Mutating a nanobody against the MqsR toxin

The surface this nanobody covers on its target, a type II toxin-antitoxin system MqsR family toxin from Chlorobaculum parvum, spans helices, strands and the loops beside them. It mixes nonpolar side chains with charged ones. Every structure and binding outcome described here is a computed prediction, not a measurement.

Target sequence: MEKRKPHYQLEKVQGIVADRNSRPFTMTALRGGLALGLTEPVMREVVLALRRVDFYKSMTTHRDHQLWQDVYHGMTPDGVPVYIKITGFDDDRPPVIQFKAK

Starting nanobody: QVQLQESGGGLVQTGGSLRLSCKASGRTSSIVLIAWSRQAPGKQREFVASILIRSGAAYYSGSVKGRFTVSRDNAKETVYLQMNDLKPEDSAVYYCAAAESLGGKSGDERYDYWGRGTQVTVSS

Computed backbone of the complex, before any changes:
């Protein structure tokens, strides 16, 4: 399923990402960022610098039709386009962020 | 509401060095990235280097990596481009540019503010 509106509040996600004790990135995202020459702190800066206009779409996963993922278009500091996928939860669990080259 | 002013350009011999400065003024707290681009006569503007203002992490094009260094001062008001081992191919107008986001725009539209440029000329 897809929709043209964010499912999660970007500011709330960014608040969690700003907490240096959070671990929002998957291992795959961390490896993908490293392959792009990014450290985890830099990946956090890219997420923190996103705006609502950078939202692309929200979609559910194939395996879980109730689990929404918000996709943003980002750009590395040296100009490489990236997809940033934010998966939240209805409880107090922190969001999970995927980060890969377009 | 943000003004960028480059300085430090000039004429230098091949193998020489120059240091460019980009001073940002106005409402600069929204700036997340400052970059250097350059444009030689008859060519398109190209990325040279960038620096994330908060962390100081720096990025370079392949053509300048190992020769150029971008840095910032402690007050985060001035960004520098140290250019070493200069070659005639480095001759261009060098522009400082600033971005308020790291969103998905590309090319020149990635940057919200531009300086007027400073000329660098490397003689053979």
């Amino acid at each position: 399923m897809e929709k043209r509106k964010p499912h999660y509040q970007l500011e709330k996600v960014q608040g969690i990402v700003a907490d240096r004790n959070s671990r929002p990135f998957t291992m795959t995202a961390l490896r993908g960022g490293l392959a792009l020459g990014l450290t985890e702190p830099v990946m956090r800066e890219v997420v923190l610098a996103l705006r609502r206009v950078d939202f692309y779409k929200s979609m559910t996963t194939h395996r879980d039709h109730q689990l929404w993922q918000d996709v943003y278009h980002g750009m590395t500091p040296d100009g490489v386009p990236v997809y940033i996928k934010i998966t939240g939860f209805d409880d107090d669990r922190p969001p999970v962020i995927q980060f890969k080259a377009k | 509401q943000v003004q960028l002013q480059e300085s430090g350009g000039g004429l230098v011999q091949t193998g020489g060095s120059l240091r460019l400065s980009c001073k940002a003024s106005g409402r600069t707290s929204s700036i997340v990235l400052i970059a250097w681009s350059r444009q030689a006569p008859g060519k398109q503007r190209e990325f040279v280097a960038s620096i994330l203002i908060r962390s100081g992490a720096a990025y370079y094009s392949g053509s300048v990596k190992g020769r150029f260094t971008v840095s910032r001062d402690n007050a985060k008001e001035t960004v520098y481009l140290q250019m070493n081992d200069l070659k005639p191919e480095d001759s261009a107008v060098y522009y400082c540019a600033a971005a308020e986001s790291l969103g998905g725009k590309s090319g020149d539209e990635r940057y919200d503010y531009w300086g007027r440029g400073t000329q660098v000329t490397v003689s053979s």

Numbering runs sequentially along each chain and follows no antibody scheme. Each step mutates the reference, meaning the best design so far, and is compared with it. The starting nanobody is the first reference.

1. Q: Would the L102V variant be predicted to bind better or worse than the reference? A: Worse. This CDR3 mutation shortens a nonpolar side chain and branches it next to the backbone. Neither design settles into a reliable position on the target, so no contacts explain the difference. Leu102 stays.

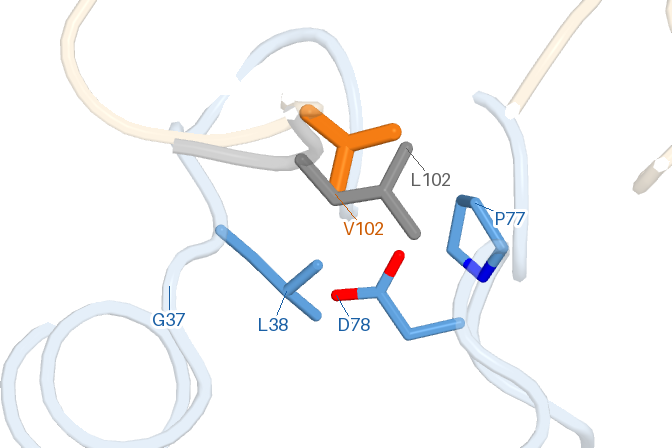
L102V near the target's Gly37, Leu38, Pro77 and Asp78, with the old side chain gray, the new one orange and target residues blue, as in all close-ups. Here and below, any dashes link polar atoms that lie close in one sampled model; the text counts only contacts that most of the models share.

2. Q: Predicted gain, loss or no change from L33Y? A: Loss. A larger aromatic side chain with a hydroxyl replaces leucine in CDR1. The binder's placement is uncertain before and after, leaving the cause unknown. The mutation is dropped.

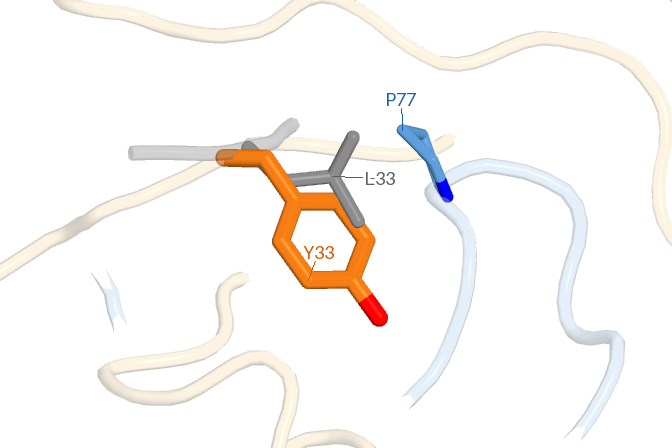
L33Y beside the target's Pro77.

3. Q: Is S101K+R110Y likely to strengthen predicted binding? A: No, it probably weakens it. CDR3 gains a positive charge at 101 and trades one for an aromatic ring at 110. There is still no dependable complex to inspect, and the two effects cannot be separated. Neither mutation is kept.

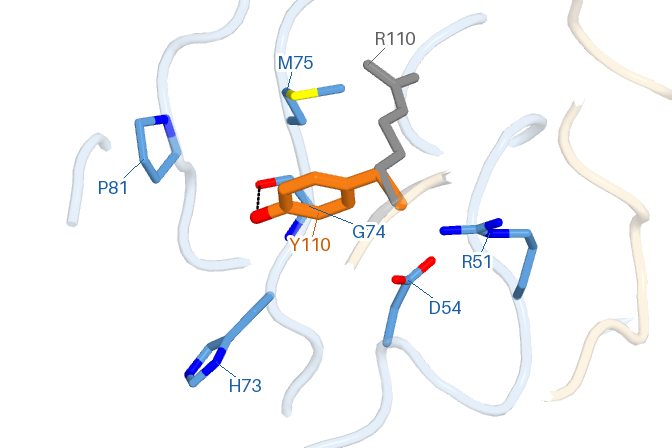
R110Y with the target's Arg51, Asp54, His73, Gly74, Met75 and Pro81.

4. Q: If I introduce S55L, does predicted binding go down? A: No, it goes up. The binder now takes a defined position, with Leu55 in CDR2 resting against the target's helical residues Pro41, Val42 and Glu45. Leucine can cover proline, valine and the hydrocarbon part of glutamate far more fully than a small, polar serine, which plausibly anchors the loop. The S55L variant becomes the reference.

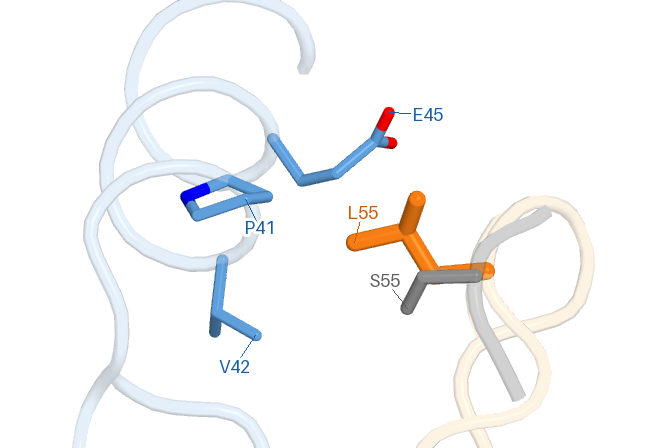
S55L with the target's Pro41, Val42 and Glu45.

5. Q: Is L33M+S50F expected to help or harm binding? A: Harm, and badly. In the reference, the binder's Leu33 leans on the target's Pro77, and Ser50 in CDR2 hydrogen-bonds to that proline's backbone. The variant has no reliable placement. Phenylalanine cannot make serine's bond and may crowd the site, though the more flexible methionine could also contribute. Both are discarded.

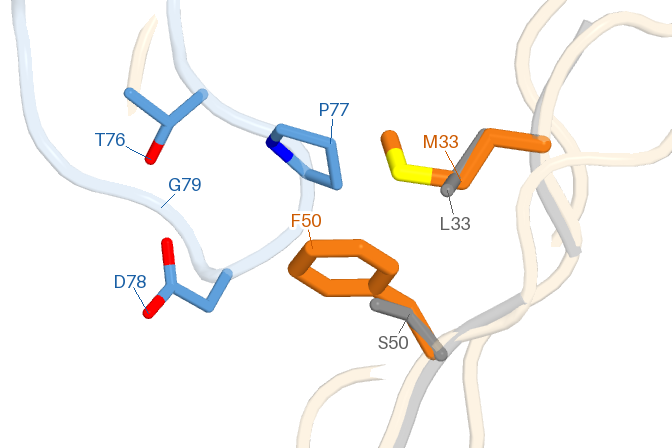
L33M+S50F with the target's Thr76, Pro77, Asp78 and Gly79.

6. Q: Is the R54M+A57M variant worth synthesizing if my goal is tighter predicted binding? A: No, it is expected to bind much worse. In the reference's CDR2, Arg54 lies against the target's Glu45 and forms a salt bridge with it, while Ala57 grazes the target's Val42. With two methionines, the predicted docking becomes uncertain. The lost charge pair, the added bulk at 57, or both could be responsible. The reference stands.

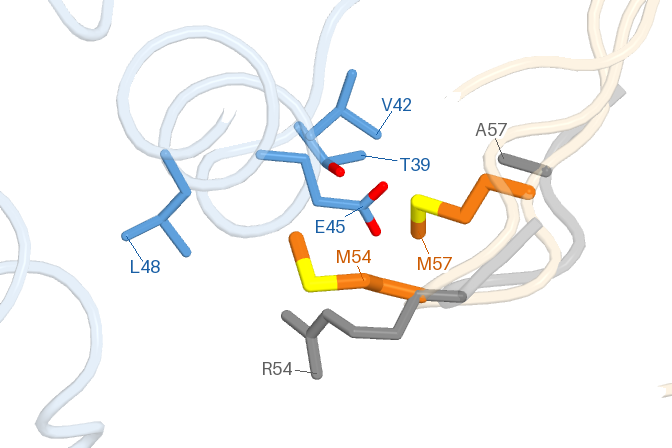
R54M+A57M with the target's Thr39, Val42, Glu45 and Leu48.

7. Q: Would the R54H+L55E variant be expected to bind better or worse than the reference? A: Far worse, with no trustworthy complex left. Histidine is shorter than arginine and mostly neutral, so it is a poor partner for the target's Glu45. Glutamate at 55 brings a like charge to where leucine covered Pro41, Val42 and Glu45. Either mutation could be the cause, and neither is kept.

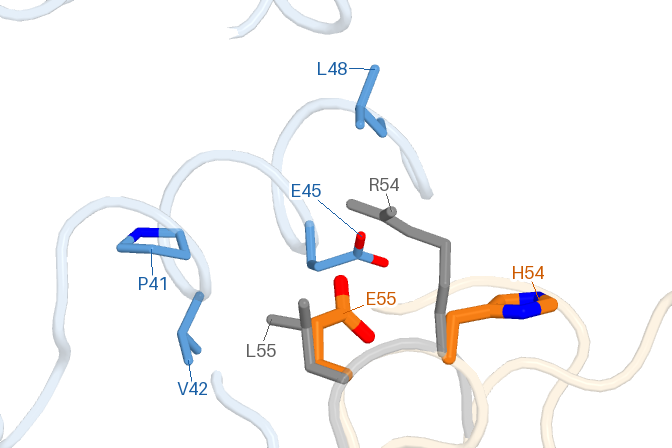
R54H+L55E with the target's Pro41, Val42, Glu45 and Leu48.

8. Q: Gain, loss or no change in modelled binding from L33N? A: A large loss. The binder's Leu33 gives the target's Pro77 a nonpolar partner, and with the polar asparagine there the binder no longer docks convincingly. This particular reference may depend on that packing to hold its position. Leu33 is retained.

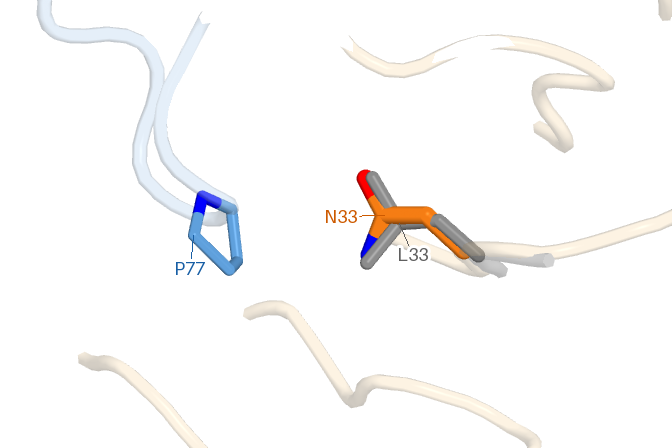
L33N beside the target's Pro77.

9. Q: Is G104W+Y111F likely to strengthen predicted binding? A: Yes, likely. Gly104 in CDR3 offers only a backbone hydrogen bond with the target's His73. Trp104 spreads over His73, Gly74, Pro81, Val82, Tyr83 and Lys102 of the target and hydrogen-bonds to the backbones of Gly74 and Val82. A broad ring system with a hydrogen-bond donor seems well suited to these strands. Position 111 makes no lasting contact in either design, though the pair does not isolate the tryptophan.

Elsewhere, the backbone of the binder's Glu100 bonds to the target's Arg51, and Leu102 meets Met75. The binder's Arg110 gives up its packing against Met75 and Pro77 and its bond to the Thr76 backbone. Both mutations are carried forward.

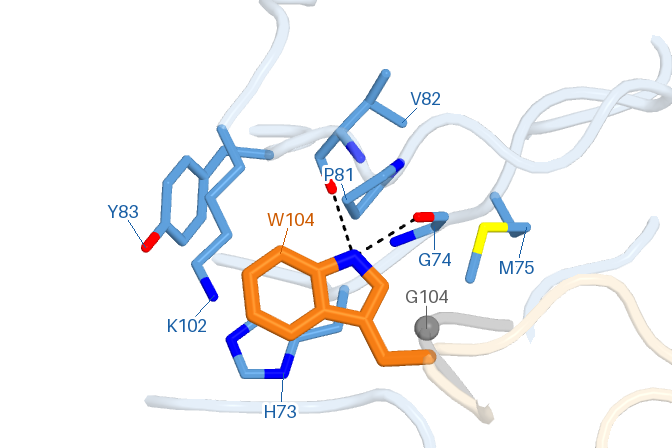
G104W with the target's His73, Gly74, Met75, Pro81, Val82, Tyr83 and Lys102.

10. Q: If I introduce S106P+R110I, does predicted binding go down? A: No, it rises sharply. In CDR3, Arg110 hydrogen-bonds to the backbone of the target's Pro77, whereas Ile110 sits against Met75, a natural nonpolar partner. Position 106 has no steady contact either way, but proline may stiffen the loop, so the credit cannot be divided.

The binder's Leu102 and Trp104 gain backbone-to-backbone bonds with the target's Ala49 and His73, respectively. Trp104 also picks up Met75 while leaving Tyr83 and Lys102. This variant becomes the reference.

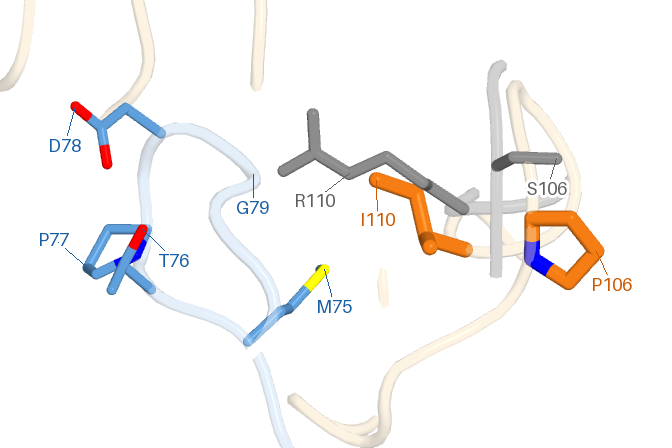
S106P+R110I with the target's Met75, Thr76, Pro77, Asp78 and Gly79.

11. Q: Is L33N+S101N expected to help or harm binding? A: Help. The binder's Asn33 hydrogen-bonds to the backbone of the target's Pro77, where leucine only packed, and Asn101 rests against the target's Arg51 as serine did. The binder shifts. It loses the Ser50 bond to Pro77, the Leu52 contact with Val42 and the Arg54 salt bridge with Glu45. In exchange, Arg54 bonds to Glu45 through its backbone and reaches Leu48, while Leu55 reaches Arg44.

L33N alone fared very poorly in step 8, so its effect appears to depend on context, perhaps the remodelled CDR3 or the accompanying Asn101. Both mutations join the reference.

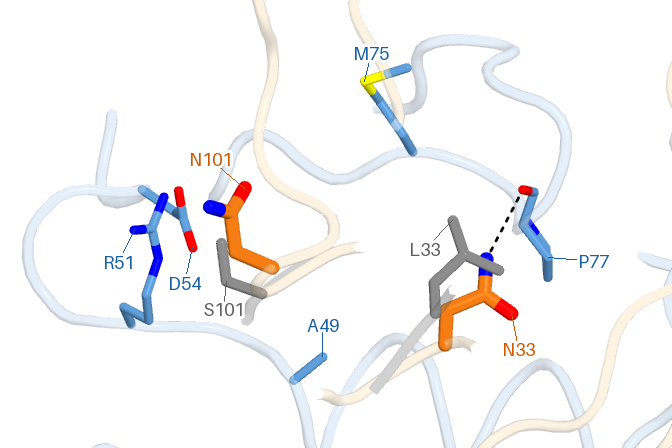
L33N+S101N with the target's Ala49, Arg51, Asp54, Met75 and Pro77.

12. Q: Is the L55E+G103Y variant worth synthesizing for tighter predicted binding? A: No, it is expected to bind far worse, and its placement is unreliable. The binder's Leu55 now nestles among the target's Arg20, Arg44, Glu45 and Leu48, with backbone bonds to Arg20 and Glu45. Glutamate would put charge into that packing, and the nearby arginines do not appear to rescue the variant. Gly103 in CDR3 skims the target's Arg51, Asp54, His73 and Met75, where a tyrosine may not fit. Either mutation could be at fault, and both are dropped.

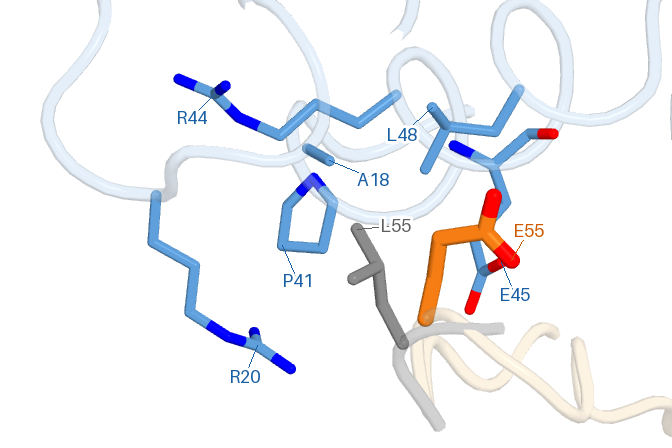
L55E with the target's Ala18, Arg20, Pro41, Arg44, Glu45 and Leu48.

13. Q: Would the W104G variant be predicted to bind better or worse than the reference? A: Worse. The binder's Trp104 covers the target's His73, Gly74, Pro81, Val82, Tyr83 and Lys102 and bonds to the Gly74 and Val82 backbones, whereas glycine merely brushes Met75. The binder's Arg54 moves its hydrogen bond from Glu45 to the Leu48 backbone, and Gly107 gains a backbone bond with Gly79, but these apparently do not compensate. This single mutation isolates the tryptophan's contribution and supports its part in step 9. Trp104 stays.

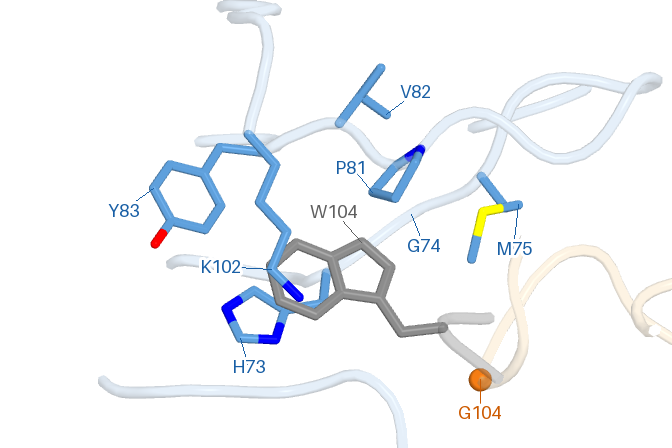
W104G with the target's His73, Gly74, Met75, Pro81, Val82, Tyr83 and Lys102.

14. Q: Predicted gain, loss or no change from N33L+A58T? A: Loss. Leucine at 33 trades the hydrogen bond to the target's Pro77 for packing. In CDR2, Ala58 lightly touches the target's Val42, while Thr58 has no persistent contact. The binder shifts, regaining the Ser50 bond to Pro77 and packing Leu52 against Val42 and Arg54 against Glu45. Leu52 leaves Glu45, and Arg54 loses both its backbone bond to Glu45 and its contact with Leu48. This partial reversal of step 11 fits a benefit from Asn33 here, although Thr58 clouds the test. Neither mutation is kept.

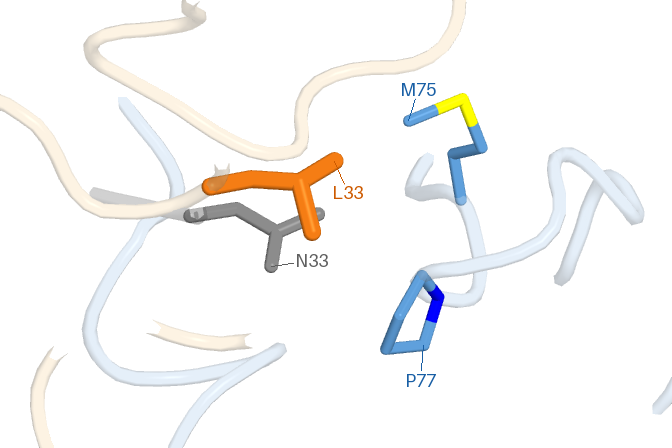
N33L with the target's Met75 and Pro77.

15. Q: Is L55Q+G103M likely to strengthen predicted binding? A: No, it probably weakens it greatly, and no well-defined complex remains. Glutamine is neutral but still a polar substitute for leucine among the target's Arg20, Arg44, Glu45 and Leu48. Methionine adds bulk where Gly103 passes close to the target's Arg51, Asp54, His73 and Met75. As in step 12, lost nonpolar packing and crowding are both plausible. The reference is unchanged.

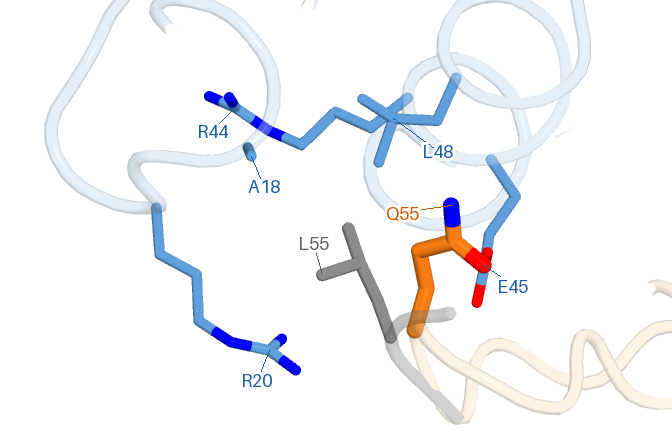
L55Q with the target's Ala18, Arg20, Arg44, Glu45 and Leu48.

16. Q: If I introduce I110L, does predicted binding go down? A: No, it holds about steady. The binder's Ile110 contacts the target's Met75, Asp78 and Gly79. Leucine keeps the last two, and the binder's Trp104 takes up Met75, which may explain why the different branching matters little. Ile110 is retained.

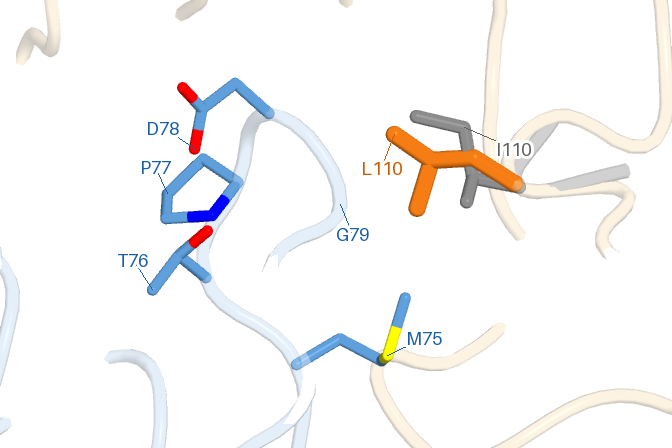
I110L with the target's Met75, Thr76, Pro77, Asp78 and Gly79.

The best design overall comes from step 11 and carries L33N+S55L+S101N+G104W+S106P+R110I+Y111F. It is predicted to bind far better than the starting nanobody, through a confidently modelled interface.

Final nanobody: QVQLQESGGGLVQTGGSLRLSCKASGRTSSIVNIAWSRQAPGKQREFVASILIRLGAAYYSGSVKGRFTVSRDNAKETVYLQMNDLKPEDSAVYYCAAAENLGWKPGDEIFDYWGRGTQVTVSS

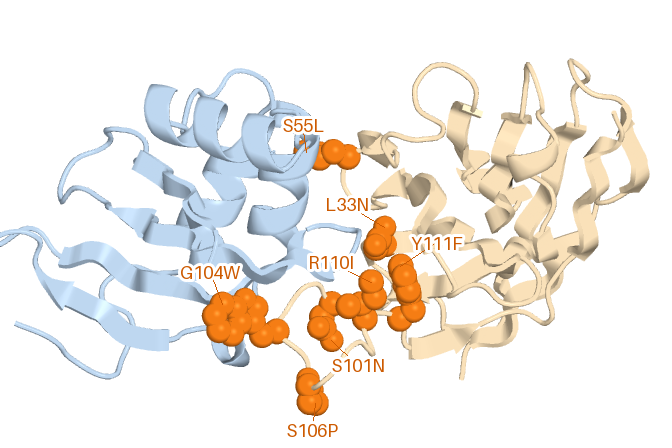
The final complex, with the target pale blue, the binder pale orange and side chains that differ from the start as orange spheres.

For this target, the predictions favor two anchors, each supported by a single mutation. One is a nonpolar leucine at binder position 55, among the target's Arg20, Arg44, Glu45 and Leu48. Backbone bonds from binder residues 54 to 57 surround Glu45, and the earlier salt bridge there is absent from the best design. The other is tryptophan at 104, covering the target's strands around His73 and Val82 and bonding to their backbone.

Between the anchors, the target's Met75 to Gly79 stretch takes both nonpolar and polar partners. Isoleucine or leucine suits binder position 110, and Leu102 pairs its backbone with Met75 while contacting Val46 and Ala49. The binder's Tyr59 and framework Phe47 meet Asp78, though neither is varied. Asparagine at 33, bonding to the Pro77 backbone, is favored only alongside Asn101 and the remodelled CDR3.

The predictions disfavor stripping the side chain from 104. They also warn against polar or acidic residues at 55, replacing Arg54, and added bulk at 50, 57 or 103, although that evidence comes mostly from paired mutations whose separate effects remain unknown.